A loop histidine flanked by two asparagines is the most distinctive residue of the site considered here, on the acidic ribosome maturation factor RimM from Balneolaceae. The binder is a 64-residue miniprotein. All structures and outcomes below are computed predictions, untested by experiment.

Target: MNRDANTPGFVQVGHVVGTHGMDGELAVFFEAGELSDIEQLNLVYLRNERGDFYPARITNLRVEDKNHNISFFVQLDQIADRTAAEAVKNKGLFLETGNATAFLDPEESAEDSLMDCEVFDEQNEAIGLVVDVLENPAHPILVVATTSGSRLIPFVEHFVQEHRNGNIYCQNLDDLEGI

Starting binder: SREVLERLARMSVGIREIESEGERYYVILFEIDGVIVPFLIPAEFIEDAFWYLRRFLYRWRRRR

Structure prediction before any mutation:
Amino acid sequence: MNRDANTPGFVQVGHVVGTHGMDGELAVFFEAGELSDIEQLNLVYLRNERGDFYPARITNLRVEDKNHNISFFVQLDQIADRTAAEAVKNKGLFLETGNATAFLDPEESAEDSLMDCEVFDEQNEAIGLVVDVLENPAHPILVVATTSGSRLIPFVEHFVQEHRNGNIYCQNLDDLEGI
Amino acid sequence: SREVLERLARMSVGIREIESEGERYYVILFEIDGVIVPFLIPAEFIEDAFWYLRRFLYRWRRRR
Repeated sequence: MNRDANTPGFVQVGHVVGTHGMDGELAVFFEAGELSDIEQLNLVYLRNERGDFYPARITNLRVEDKNHNISFFVQLDQIADRTAAEAVKNKGLFLETGNATAFLDPEESAEDSLMDCEVFDEQNEAIGLVVDVLENPAHPILVVATTSGSRLIPFVEHFVQEHRNGNIYCQNLDDLEGI
Repeated sequence: SREVLERLARMSVGIREIESEGERYYVILFEIDGVIVPFLIPAEFIEDAFWYLRRFLYRWRRRR
């Protein structure tokens, strides 16, 4: 969860690898994302040399599949010829963080938001801090450093009641103790 | 499936059945180097997961 709606942020989702043709078409590499999510993009951000992000509308996007290699060719509204396209070669393409959910690795994004969270039991007693997150196909596993050592808690509804503001409130933790 | 659960119980330090997000799971607990390592297995796939868990524990025991 973002801390508040006015905290700006941008996530790089790709970059310009070259130019294509004479009409300003850009060859783009997308670093993540499903094909369907990429095809639905209509707005990206570029970053100028001063570090400012500015919007660029996608006026056309086409996908070329050759020999199991997928290439993306993108036309931006501000780039109408080869000279303008060359000026943005090697620049990143960004989305606002709130619009980049489909392009983030869910496991990496979950790990980032979980690290260093303080963990509490059902009595709101502090257990410890998340010092690692183990990934598996079904769910993350929190590695919590406690006074008595490491404790592993699956990040699922049965064990995690709430996660907000850097805190994780757990429940049913006796199900994680040996009989 | 009951035979599989009994074998898993002998290999583990605990087994629980839980419900999470409307689905049934077994929570299977192994103690590895003093740490309880939980595995959540969907109840319908417990037979398939048995071979994975057996292989995992075999590798772990041979590691040291």

## Trial 1: W60Y

The W60Y mutant should bind the target about as well as the starting design, which remains the working design. Neither has a reliable pose, so this exchange of aromatic rings in the binder's second helix cannot be interpreted through contacts.

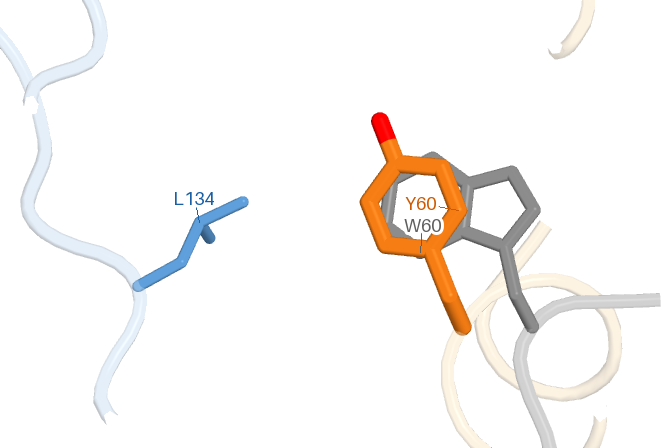
W60Y near target Leu134, with the old binder overlaid on the new pose, the old side chain gray, the new orange and the target blue. In every panel, a dashed line is a polar contact in that particular model; some don't hold up in repeat predictions, and the text doesn't count them.

## Trial 2: P38D

With P38D, binding is expected to decrease, and the mutation is dropped. The pose is still uncertain, but a new carboxylate in the binder's third strand may be unwelcome against an acidic target.

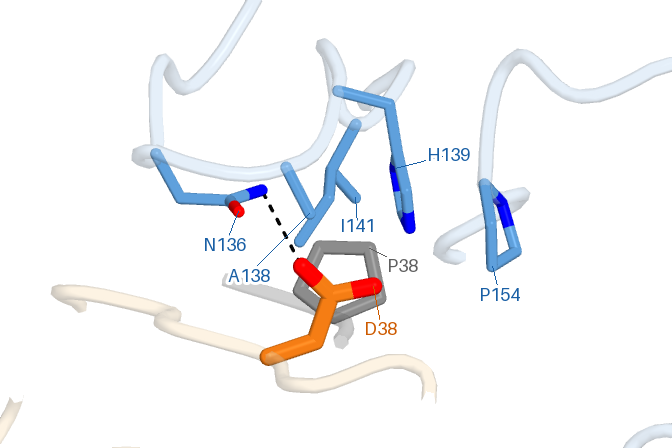
P38D, with the old binder overlaid on the new pose, near target Asn136, His139, Ile141 and Pro154.

## Trial 3: E31R

The E31R change is predicted to help greatly and gives a new working design. A credible pose appears, yet Arg31, in the binder's second strand, makes no lasting contact with the target. The charge reversal may ease long-range repulsion or stabilize the binder's fold.

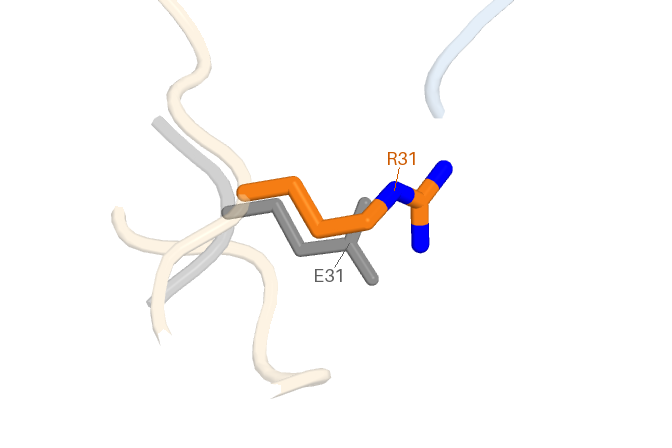
E31R, with the old binder overlaid on the new pose and no target residue near enough to draw.

## Trial 4: I18Y/E19D/L29Y

The I18Y/E19D/L29Y mutant should bind far less avidly than the working design and is discarded. In the binder's strands, Ile18 lies against target His158, Glu19 grazes it, and Leu29 meets target Leu176. The mutant has no dependable pose. Tyrosines may be too bulky here, although no single mutation can be blamed.

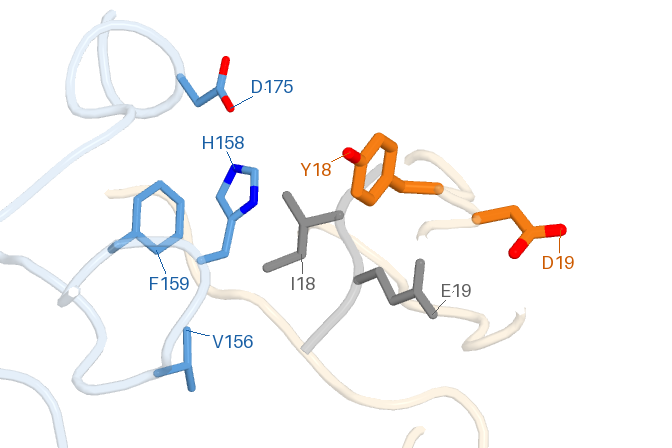
I18Y and E19D, overlaid on the earlier pose, near target Val156, His158, Phe159 and Asp175.

## Trial 5: E47G/D48H/W51Y

With E47G/D48H/W51Y, binding is expected to increase, and all three mutations are kept. Binder loop residue Asp48 sits near the like charge of target Asp65, whereas its histidine replacement hydrogen bonds to Asp65 and packs against it and target Ile70. Relief of repulsion could explain the gain, but it is not isolated.

There are losses too. Binder Gly47 gives up the glutamate's hydrogen bond to target His68. In the second helix, Tyr51 keeps target Ile70 and Phe72 but loses the tryptophan's reach to Glu34, Leu35 and Ile38. Binder Arg7 and Arg54 also lose hydrogen bonds to the target backbone.

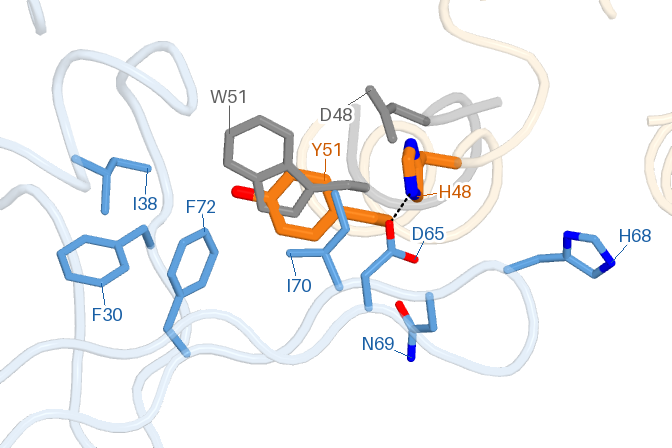
W51Y and D48H beside target Ile38, Asp65, His68, Ile70 and Phe72.

## Trial 6: L29F/G47I/R59Q

The L29F/G47I/R59Q change is predicted to hurt badly and is rejected, with no trustworthy pose remaining. Glutamine cannot reproduce the salt bridge from binder Arg59, in the second helix, to target Asp105. Isoleucine may also constrain the loop beside target His68, and phenylalanine may crowd target Leu176. Any of these could contribute.

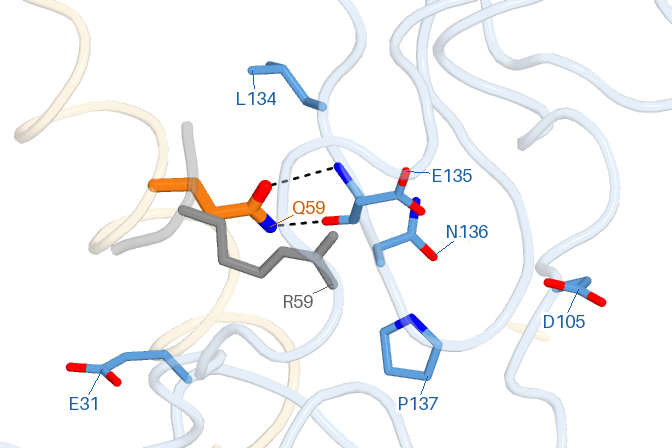
R59Q near target Glu31, Asp105, Glu135 and Pro137.

## Trial 7: R31W/L40N/Y58R

The R31W/L40N/Y58R mutant should bind much less avidly, so the working design stands. Binder Leu40, in the third strand, packs against target Pro154 and Val156. Binder Tyr58, in the second helix, rests on target His15, Phe29 and Glu31 and hydrogen bonds to the glutamate. Losing these side chains together with binder Arg31 leaves the pose unresolved and their individual importance unknown.

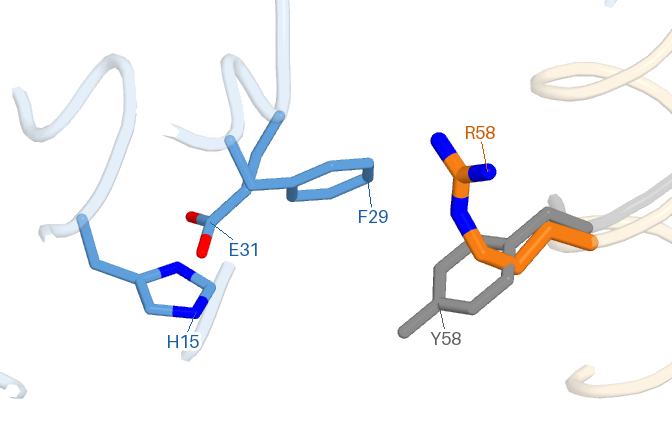
Y58R beside target His15, Phe29 and Glu31.

## Trial 8: Y51W

With Y51W, binding is expected to increase, and the restored tryptophan joins the working design. Like the tyrosine, it contacts target Ile70 and Phe72, but it adds packing on Leu35 and Asn69 and a backbone hydrogen bond with Asn69. Binder Phe50 gains packing and a backbone hydrogen bond with target His68. The larger ring probably covers this hydrophobic patch better, which suggests that the gain in trial 5 came from E47G, D48H or both.

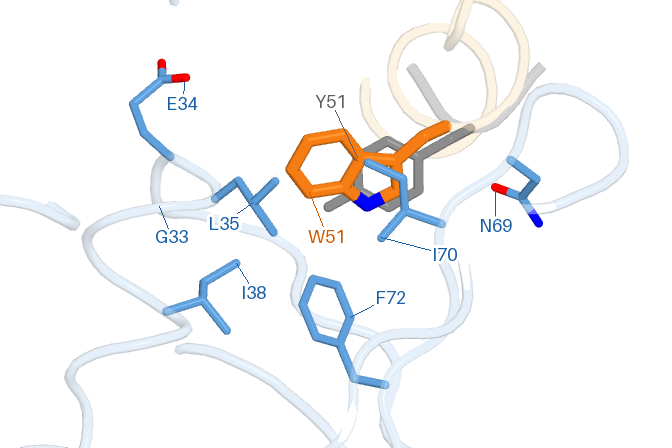
Y51W among target Leu35, Asn69, Ile70 and Phe72.

## Trial 9: V4L/V27L/W60Y

The V4L/V27L/W60Y change is predicted to help and is carried forward. In the binder's second strand, Val27 contacts target Phe159, while the longer leucine also reaches Asp175 and Leu176. Binder Leu4, in the first helix, rests on target His68 as the valine does. Binder Tyr60 keeps target Leu134 but loses Leu152. Elsewhere, binder Ser20 and Arg55 gain hydrogen bonds to the target backbone. Fuller packing at position 27 is a plausible cause, though the credit cannot be divided.

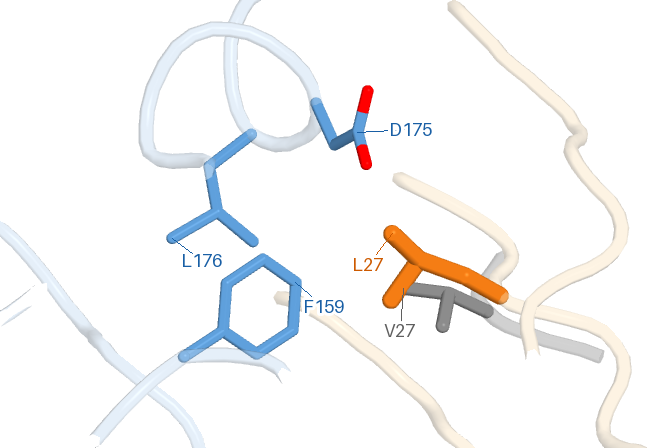
V27L beside target Phe159, Asp175 and Leu176.

## Trial 10: R16N/E21H/P38F

The R16N/E21H/P38F mutant should bind far less avidly than the working design and is set aside. Binder Arg16, in the first strand, hydrogen bonds to the backbone of target Asp175 and Glu177, a reach that asparagine probably lacks. Binder Pro38 nestles against target Leu152, Pro154 and Leu176, where phenylalanine may not fit. Any benefit from removing the charge of binder Glu21 near target Glu157 is hidden, as no convincing pose survives.

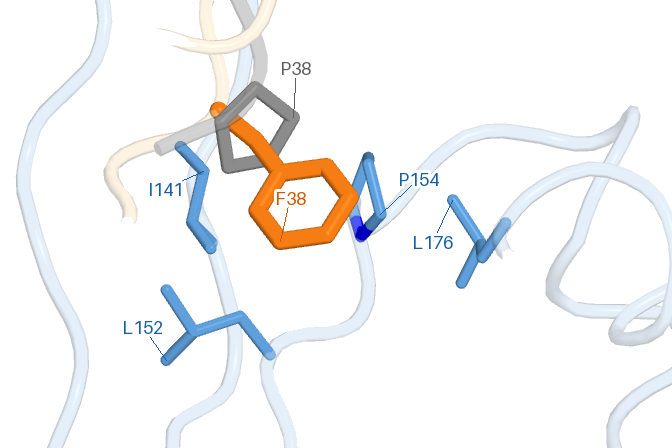
P38F near target Ile141, Leu152, Pro154 and Leu176.

## Trial 11: R7Y/E21Y/R55Y

With R7Y/E21Y/R55Y, binding is expected to fall sharply, and the variant is not kept. Binder Arg55, in the second helix, packs on target Phe29 and Ala32 and hydrogen bonds to the backbone of Phe30, Ala32 and Gly33. The tyrosine abandons these for target Pro137. Binder Tyr21 packs on target Val156 and Glu157 but loses a backbone hydrogen bond, and Tyr7 has no persistent contact. A new salt bridge from binder Arg59 to target Glu135 apparently cannot offset the losses.

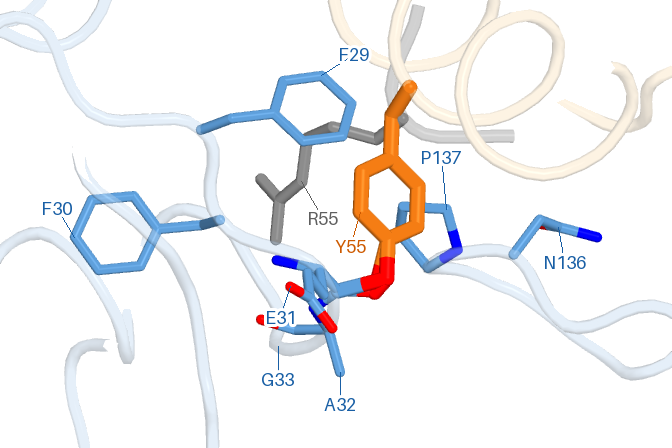
R55Y near target Phe29, Phe30, Ala32, Gly33 and Pro137.

## Trial 12: A49N/R55Y/R63L

The A49N/R55Y/R63L change is predicted to hurt severely and is discarded. All three positions lie in the binder's second helix. Ala49 shares a backbone hydrogen bond with target His68, while Arg63 forms a salt bridge with target Asp132 and hydrogen bonds to the Val133 backbone, neither of which a leucine side chain can do. No firm pose emerges. R55Y again accompanies a large loss, but again with other mutations.

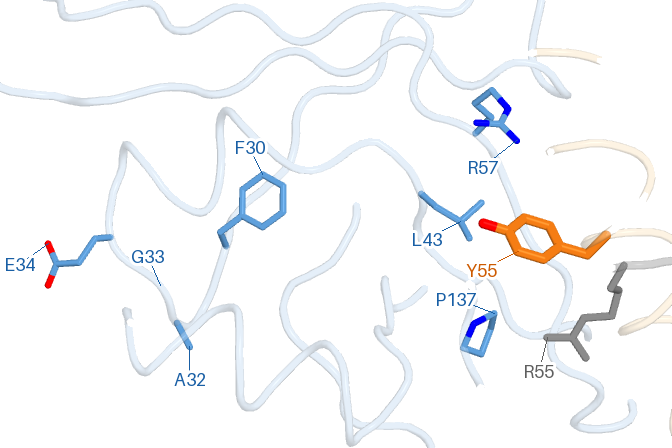
R55Y near target Phe30, Ala32, Gly33, Glu34 and Pro137.

## Trial 13: F56H

The F56H mutant should bind less avidly than the working design, so the phenylalanine stays. From the binder's second helix, Phe56 packs against target Ile141, whereas histidine finds no stable partner. A smaller, more polar ring seems poorly suited to this aliphatic surface.

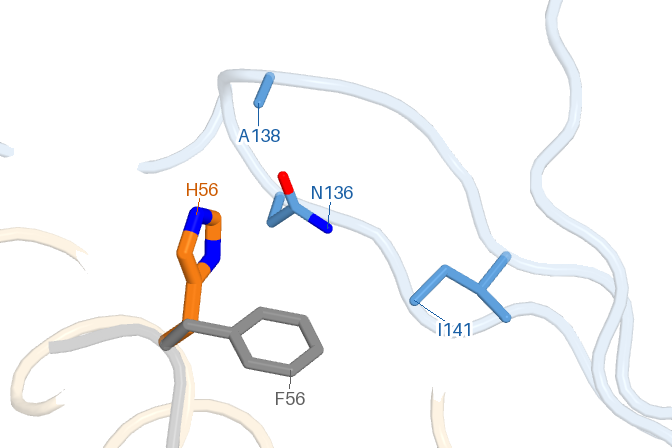
F56H near target Asn136, Ala138 and Ile141.

## Trial 14: V35I

With V35I, binding is expected to stay about level, and the valine is retained. Either residue, in the binder's third strand, only brushes target Ser150 and Leu152, so the extra carbon presumably buries little surface. A new hydrogen bond from binder Arg59 to the target Glu31 backbone brings no clear benefit.

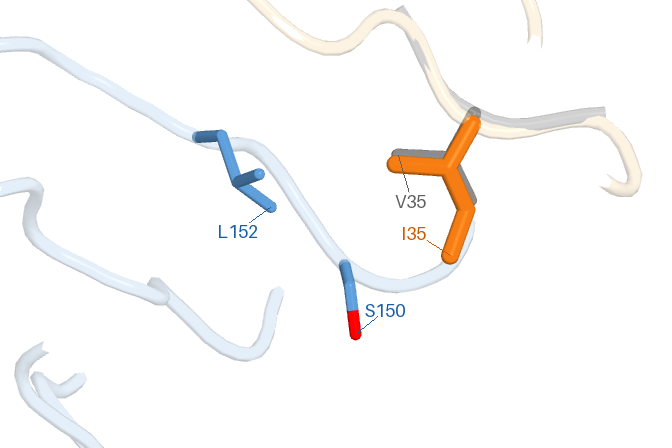
V35I beside target Ser150 and Leu152.

## Trial 15: R55W

The R55W change is predicted to hurt greatly and is rejected. Tryptophan packs on target His15, Phe29 and Glu31 but loses the arginine's hydrogen bonds to the target backbone. The pose shifts, and binder Ser20, Glu21 and Gly47 also lose hydrogen bonds. This single mutation isolates position 55 and, consistent with both tyrosine variants, suggests that aromatic packing cannot replace the guanidinium group's bonds to backbone carbonyls.

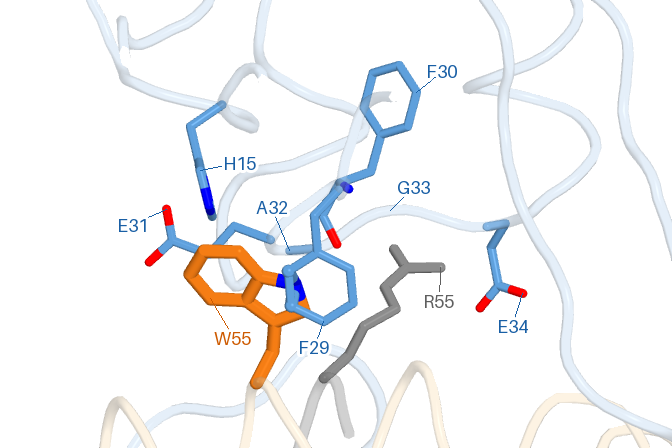
R55W near target His15, Phe29, Glu31, Ala32 and Gly33.

## What the target asks of a binder

The best design is that of trial 9, carrying V4L/V27L/E31R/E47G/D48H/W60Y. It has a confidently modelled interface and is predicted to bind far better than the starting design.

Final binder: SRELLERLARMSVGIREIESEGERYYLILFRIDGVIVPFLIPAEFIGHAFWYLRRFLYRYRRRR

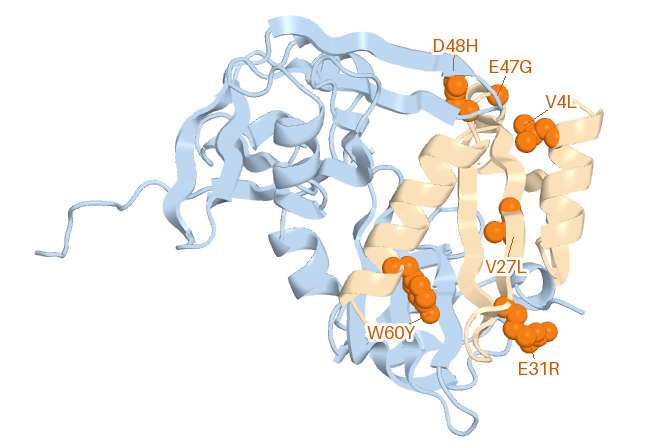
The final complex, with the target pale blue, the binder pale orange and side chains that differ from the start as orange spheres.

The predictions favor a second helix that combines large nonpolar rings with arginines. Single mutations support binder Trp51 against target Leu35, Ile70 and Phe72, binder Phe56 against target Ile141, and binder Arg55 at the backbone of target Phe30, Ala32 and Gly33. They also favor arginine over glutamate at binder position 31, despite its lack of steady contact.

Other preferences rest mainly on contacts and combined mutations. Binder Arg59 and Arg63 pair with target Asp105 and Asp132, Arg16 reaches the backbone near the target's C terminus, and Tyr58 covers target Phe29. In the binder's strands, Ile18, Leu27, Leu29, Pro38 and Leu40 supply moderately sized nonpolar side chains, while its Gly47–Phe50 backbone engages target His68.

The predictions argue against acidic residues facing target carboxylates, aromatic replacements for Arg55, and smaller, more polar rings at binder positions 51 and 56. More tentatively, they also disfavor bulky rings at binder positions 18, 29 and 38.